Fitting a nanobody to a thioredoxin family protein

How does a binder cover oily side chains without stranding the charged groups beside them away from water? That is the problem on this thioredoxin family protein from Planctomycetota, where helices, strands and loops bring aromatic rings together with acids and bases. Every structure and binding effect here is a model's prediction, and experiments might tell a different story.

Target sequence: MIGWTASLIIQVAFLSSFNSSYQKAFDQAEKEGKPLLVLVGADWCPGCRTMKDEKIPELERDGGLEQVVFATVNTDEKPELSKRLLRGNSIPQLVLFVHNGESWRRFQLTGVHEPGSIRQFIRKQVARARAGSDESSESDDGT

Starting nanobody: DVQLQASGGGSVQAGGSLRLSCVASQNISSINAWGWYRQVPGSQRERVALILMNILFYAGSVEGRFTISRDNAKNSIYLQMNNLKPEDSAVYYCRAEGSGSYWGQGTQVTVSS

A model of the two together, with the target as the first chain:
Amino acid sequence: MIGWTASLIIQVAFLSSFNSSYQKAFDQAEKEGKPLLVLVGADWCPGCRTMKDEKIPELERDGGLEQVVFATVNTDEKPELSKRLLRGNSIPQLVLFVHNGESWRRFQLTGVHEPGSIRQFIRKQVARARAGSDESSESDDGT
Amino acid sequence: DVQLQASGGGSVQAGGSLRLSCVASQNISSINAWGWYRQVPGSQRERVALILMNILFYAGSVEGRFTISRDNAKNSIYLQMNNLKPEDSAVYYCRAEGSGSYWGQGTQVTVSS
């Protein structure tokens, strides 16, 4: 006997923005004590696709993302978040958030960049954020 | 030194709303991160919402229900809490980070079913 009186599967549509990838990435970055790196772009944007599909994956394979938590933000899917993340109207942009033990710092890199340049950007800005936290007491001893 | 004064807690039935306020004692232009945290007895304090250099972050459990905002003219930040649930019951703290890290005293939020 076919007992296929179809079970009514009630799907509840969630109206709120379900945990966006950048929100989860921020929570992870805070938990692990790592910087957060965000790529802001759009699917129609050729440079954004180059960053997302070629340069960032190459950087990841080379170990260049090991010290960060990485997320993407799509400007068409999240326009209000994107407006707050972008400086100016250009895409793609990389946004780096670093907590230096006292406060958060934010840094920006606009355009398409090679993996080596992105790695240097990350290393330089993390070092700058840390130096800012120690600046008031750094000159006590060695000079 | 910045001192933070949090207020607006209280008791409400599930589905209700509350608005928390946090007033700073001084000009807050040098503060680049503002947040609301909550703590249930016996648990660690958890971040609920953050304004980081105009970027808004929310805990997943409150996204879509809570809104953090800032009024620089009043040296204040707010947390609008809508559609409250019993699991939102906690002591809520505001925090400011900039040239230092500052905490307000807690304000109790109690949501009854």

Residues are numbered sequentially along each chain, not by an antibody scheme. Each candidate is a mutated copy of the parent, the best binder so far.

Is the p.Ala33Ile candidate worse at binding than its parent?

Result: Yes, it is predicted to be worse. Ala33, in the binder's CDR1 loop, only grazes target Trp104, and with isoleucine no reliable binding pose emerges. A side chain that branches so near the backbone may fit poorly here.

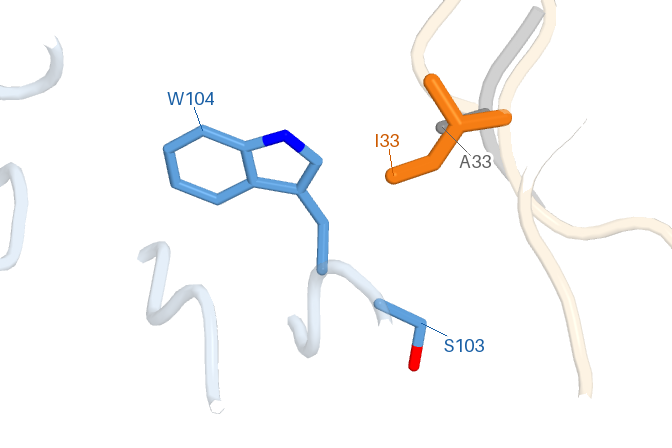
p.Ala33Ile is overlaid on the parent's pose near target Ser103 and Trp104, with the old side chain gray, the new one orange and target residues blue. Only one of the repeated predictions is pictured each time, with dashes for its possible hydrogen bonds; the text counts only contacts that most of the models share.

Is there any binding penalty from p.Asn54Thr + p.Ile55Arg?

Result: Yes, a penalty is predicted. In CDR2, Asn54 makes a backbone hydrogen bond to target Arg84, while Ile55 rests against target Arg84, Leu85 and Phe97. The candidate cannot be placed with confidence. Arginine plausibly brings unwelcome charge to a greasy patch beside another arginine, though threonine may share the blame.

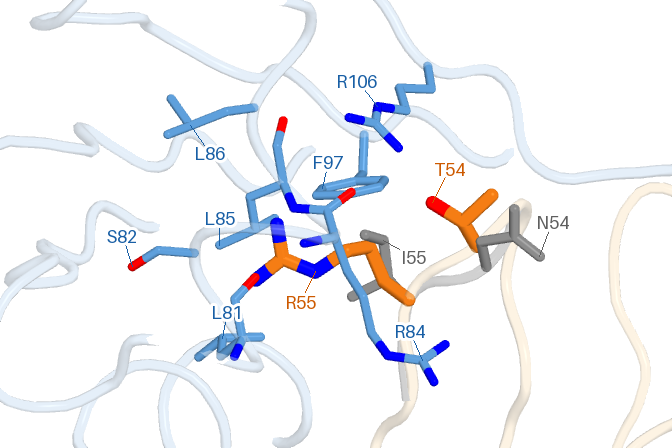
p.Asn54Thr + p.Ile55Arg is overlaid on the parent's pose near target Arg84, Leu85, Phe97 and Arg106.

In which direction, if any, does p.Met53Val move binding?

Result: Downward; predicted binding deteriorates. Met53 in CDR2 lies along target Trp104, Arg105 and Arg106, and valine leaves the pose uncertain. In this parent, the shorter side chain may lack the necessary reach.

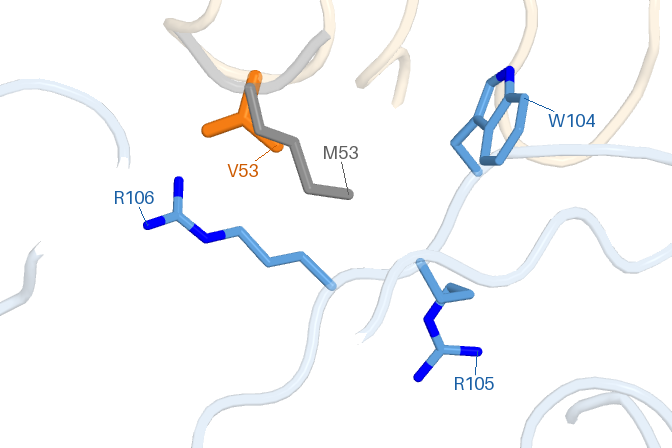
p.Met53Val is shown with target Trp104, Arg105 and Arg106.

Would p.Leu52Asn + p.Phe57Tyr compromise the binder's hold?

Result: Yes, a weaker hold is expected. In CDR2, Leu52 nestles among target Phe26, Phe97 and Trp104, and Phe57 meets target Tyr22 and Phe26. No dependable pose remains. A polar amide seems a poor partner for three aromatic rings, but its effect cannot be separated from the tyrosine's.

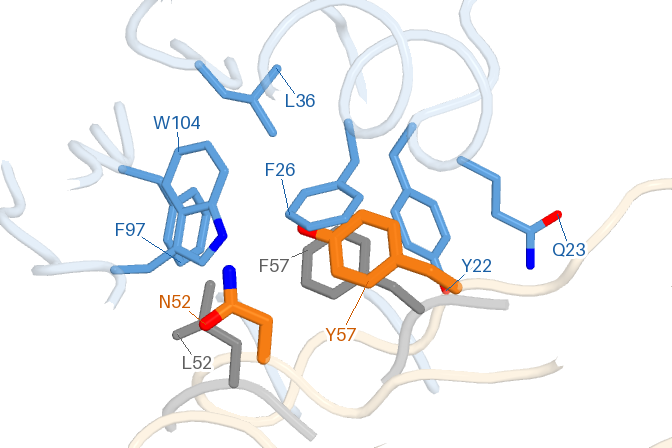
p.Leu52Asn + p.Phe57Tyr is shown with target Tyr22, Phe26, Phe97 and Trp104.

What is the binding consequence of p.Asn32Lys + p.Phe57Val?

Result: Reduced binding is predicted. Asn32 in CDR1 hydrogen-bonds to the backbone of target Trp104, and the candidate has no clear placement. Lysine may be too long to keep that bond, or valine too small to replace the ring against target Tyr22 and Phe26.

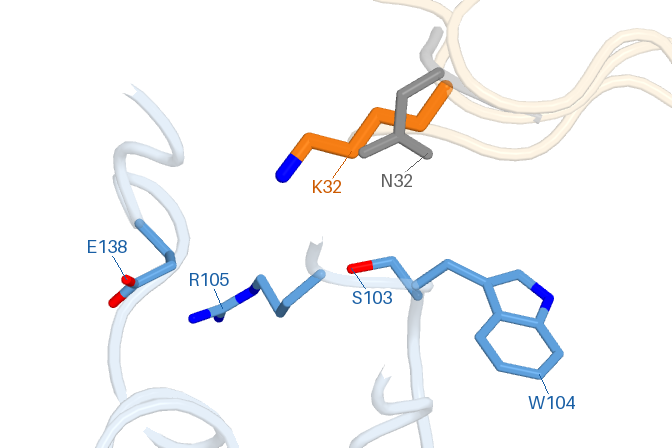
p.Asn32Lys is shown with target Ser103, Trp104 and Arg105.

With p.Leu56Tyr, is binding tightened or loosened?

Result: Tightened, by the look of the model. Both side chains at this CDR2 position lean on target Arg84. A ring may offer arginine a broader face, although the contacts alone do not explain the gain. This candidate becomes the parent.

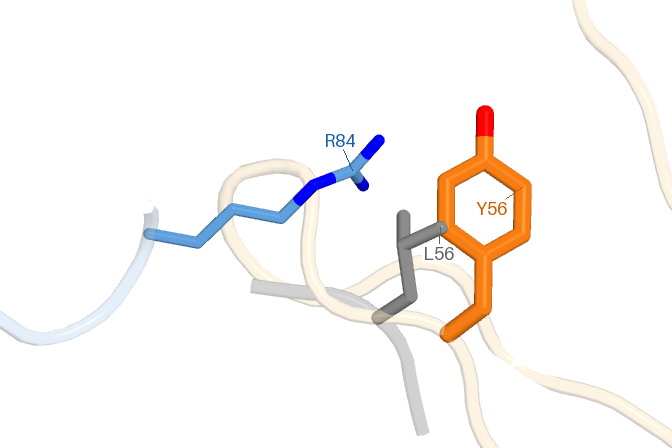
p.Leu56Tyr is shown with target Arg84.

Is p.Met53Val + p.Phe57Asp worse at binding than the parent?

Result: No, it is predicted to be far better, and both mutations are kept. The pose shifts. Val53 retains target Trp104 and Arg106 and trades Arg105 for Phe97. Asp57 stays against target Tyr22, leaves Phe26, reaches Leu81 and hydrogen-bonds to Gln23.

Binder Arg47 and Leu50 also engage target Gln23, and binder Asn32 settles against target Trp104. The salt bridge from Arg47 to target Glu30 goes, as do the hydrogen bonds from Asn54 to target Arg84 and from Glu97 to target His99. Since valine alone hurts the starting design, its value probably depends on its neighbours and the new pose.

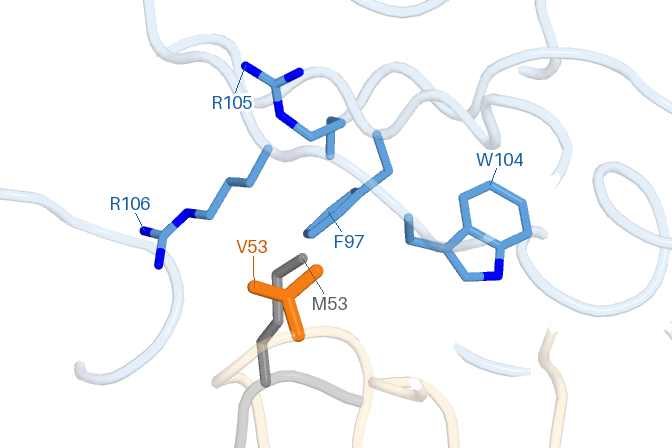
p.Met53Val is shown with target Phe97, Trp104, Arg105 and Arg106.

Does p.Glu97Asp + p.Gly100Arg carry any binding penalty?

Result: Essentially none is predicted, and no bonus either, so the parent stays. In CDR3, Asp97 adds a hydrogen bond to target Trp104, and Gly98 gains one to target His99. Yet aspartate, like glutamate, holds a negative charge against target Glu30, which may limit any benefit. Binder position 100 makes no lasting contact before or after.

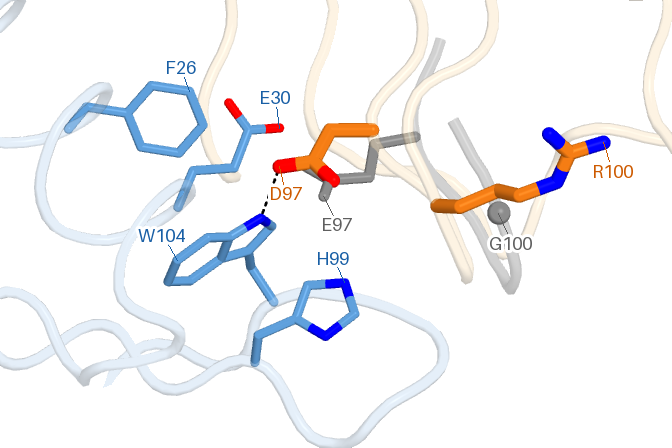
p.Glu97Asp + p.Gly100Arg is shown with target Phe26, Glu30, His99 and Trp104.

Which way, if either, does binding go with p.Asn32Tyr?

Result: Steeply downward, in the prediction. Asn32 both touches target Trp104 and bonds to its backbone, whereas tyrosine yields no trustworthy pose. A bulky ring probably cannot reproduce the small amide's close fit.

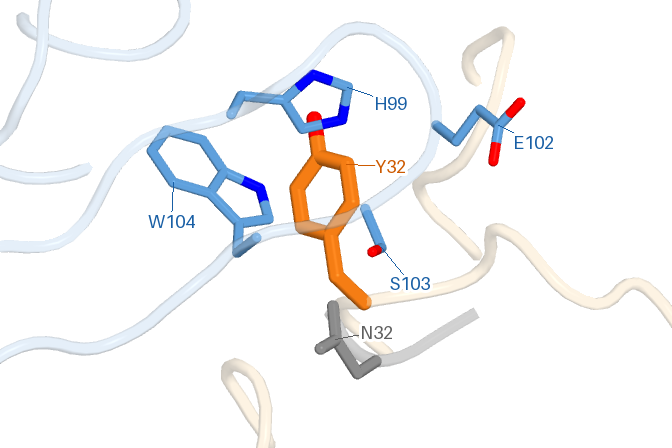
p.Asn32Tyr is overlaid on the parent's pose near target His99, Ser103 and Trp104.

Would p.Tyr58Arg + p.Ser99Gly compromise the hold on the target?

Result: Yes, severely, according to the model. Tyr58 in CDR2 merely brushes target Gln23, as Ser99 in CDR3 does target Gly101, yet the candidate has no convincing pose. Such faint contacts do not explain the loss; perhaps one of these residues supports its loop's shape.

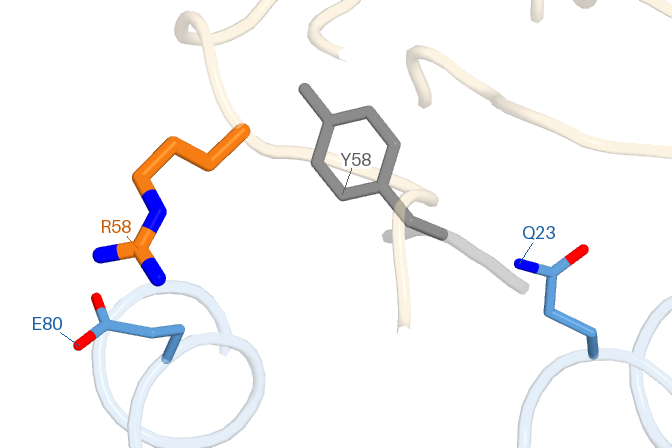
p.Tyr58Arg is overlaid on the parent's pose near target Gln23 and Glu80.

What does p.Asn32Asp + p.Gly98Phe mean for binding?

Result: Greatly reduced binding is predicted, and the pose is unresolved. Aspartate lacks the amide hydrogens that Asn32 may donate to the backbone of target Trp104. Phenylalanine could also crowd CDR3, where Gly98 just skims target His99. Either or both could be responsible.

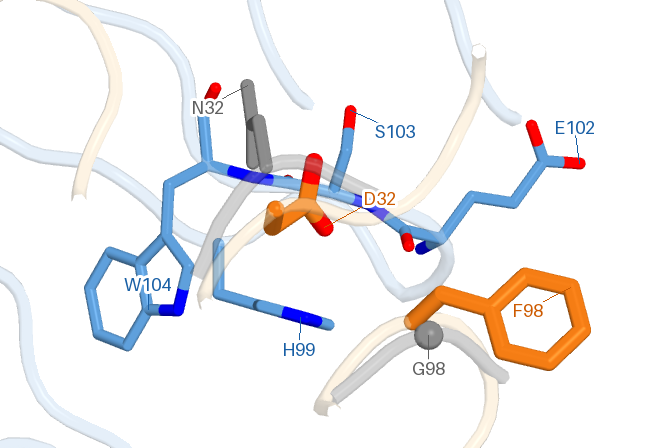
p.Asn32Asp + p.Gly98Phe is overlaid on the parent's pose near target His99, Glu102 and Trp104.

Does p.Asn54Asp + p.Asp57Phe tighten binding or loosen it?

Result: It loosens modelled binding a great deal. In the parent, Asn54 hydrogen-bonds to target Arg106, and Asp57 bonds to target Gln23 while touching Tyr22 and Leu81. The candidate finds no reliable placement. Phenylalanine may no longer suit the shifted interface, but the accompanying mutation keeps this from being a clean test.

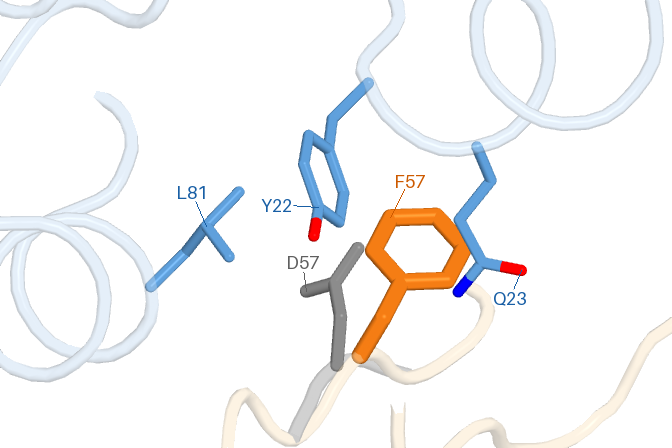
p.Asp57Phe is overlaid on the parent's pose near target Tyr22, Gln23 and Leu81.

Is p.Leu52Ile worse at binding than the parent?

Result: Yes, it is computed to be far worse. Isoleucine keeps target Phe26, Phe97 and Trp104 and even adds Tyr22. Binder Gly98 gains a hydrogen bond to target His99, while Asn54 loses its bond to target Arg106. That exchange hardly explains so large a drop; the different branching may nudge CDR2 out of its best fit.

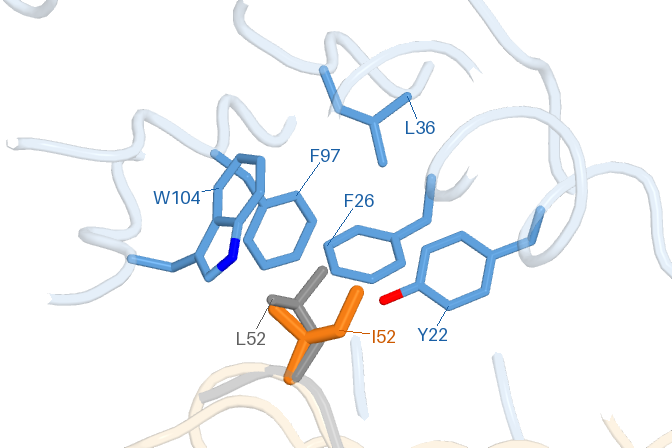
p.Leu52Ile is shown with target Tyr22, Phe26, Phe97 and Trp104.

Is there a binding penalty for p.Ala33Tyr + p.Glu97Leu?

Result: None; a bonus is predicted, and this candidate becomes the parent. Where alanine grazes target Trp104, Tyr33 presses on target Phe26. Leu97 also reaches that ring and stays against target Glu30 without a like charge. Binder Leu50 lets go of target Phe26, while Tyr58 and Gly98 gain backbone hydrogen bonds to target Gln23 and His99, respectively. Better packing and relief of repulsion may both contribute.

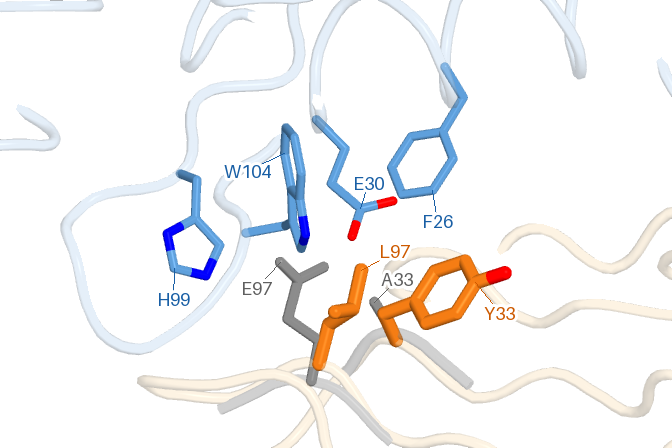
p.Ala33Tyr + p.Glu97Leu is shown with target Phe26, Glu30, His99 and Trp104.

In which direction, if any, does p.Tyr33Ala + p.Gly98Leu take binding?

Result: Sharply downward, as modelled. Ala33 gives up target Phe26 for a glancing touch on Trp104, and Leu98 swaps glycine's backbone bond for faint contacts with target Glu30, His99 and Glu102. Binder Leu50 returns to target Phe26, but Tyr58 loses its bond to target Gln23. Both the missing ring and the bulkier loop are plausible causes.

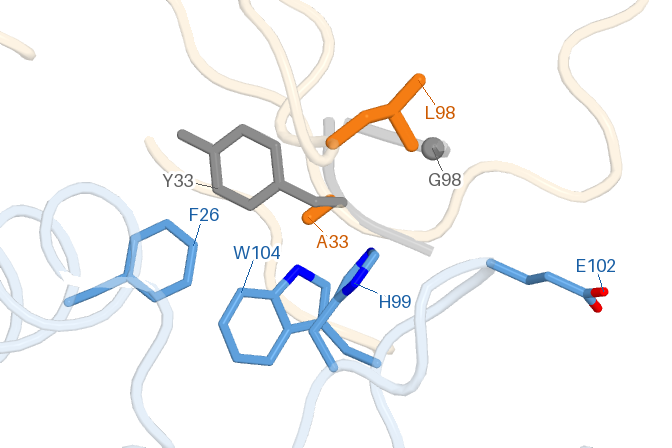
p.Tyr33Ala + p.Gly98Leu is shown with target Phe26, His99, Glu102 and Trp104.

Would p.Asn32Ser + p.Val53Leu compromise the binder's grip?

Result: Yes, a much weaker grip is expected. Ser32 preserves both of asparagine's contacts with target Trp104, whereas Leu53 loses that residue and keeps target Phe97 and Arg106. Hydrogen bonds from Asn54 to target Arg106 and from Tyr56 to target Arg84 disappear, although binder Glu63 gains a salt bridge to target Lys78. Leucine may displace CDR2, but serine cannot be cleared.

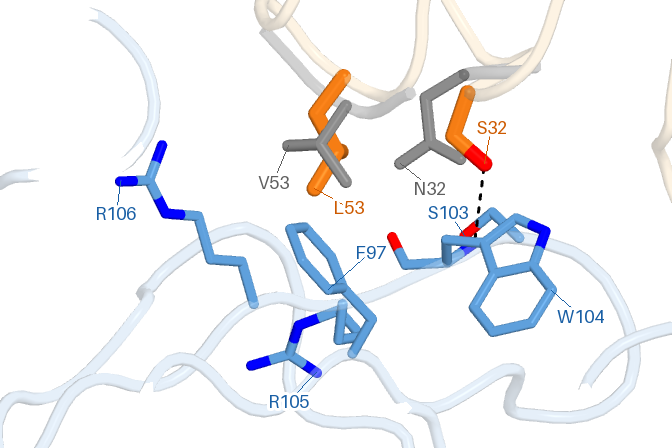
p.Asn32Ser + p.Val53Leu is shown with target Phe97, Trp104 and Arg106.

The best design overall carries p.Ala33Tyr + p.Met53Val + p.Leu56Tyr + p.Phe57Asp + p.Glu97Leu, and it is predicted to bind far better than the starting nanobody, in a confidently modelled pose.

Final sequence: DVQLQASGGGSVQAGGSLRLSCVASQNISSINYWGWYRQVPGSQRERVALILVNIYDYAGSVEGRFTISRDNAKNSIYLQMNNLKPEDSAVYYCRALGSGSYWGQGTQVTVSS

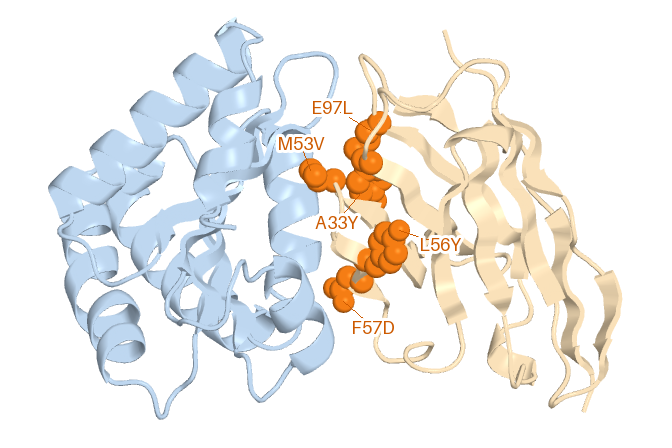
The whole final complex shows the target in pale blue and the binder in pale orange, with side chains that differ from the start as orange spheres.

So what does this target want? The predictions favor closely fitted hydrophobic cover: binder Leu52, Val53 and Ile55 around target Phe97 and its neighbours, and binder Tyr33 and Leu97 on target Phe26. They also favor Tyr56 against target Arg84, the only gain traced to a single mutation.

Around that core, they favor compact polar side chains: Asn32 for the backbone of target Trp104, Asn54 for target Arg106, and Asp57, introduced together with Val53, for target Gln23. Gly98 offers a backbone bond to target His99, while binder Arg47 and Arg95 form salt bridges with target Asp27 and Glu30, respectively.

The predictions argue against isoleucine at binder positions 33 and 52 and tyrosine at 32. Less certainly, because those mutations come in pairs, they discourage polar or charged residues at 52 and 55, bulk at 98, and an acid facing target Glu30. Shape appears to matter as much as greasiness, since even leucine's isomer is a poor substitute for it.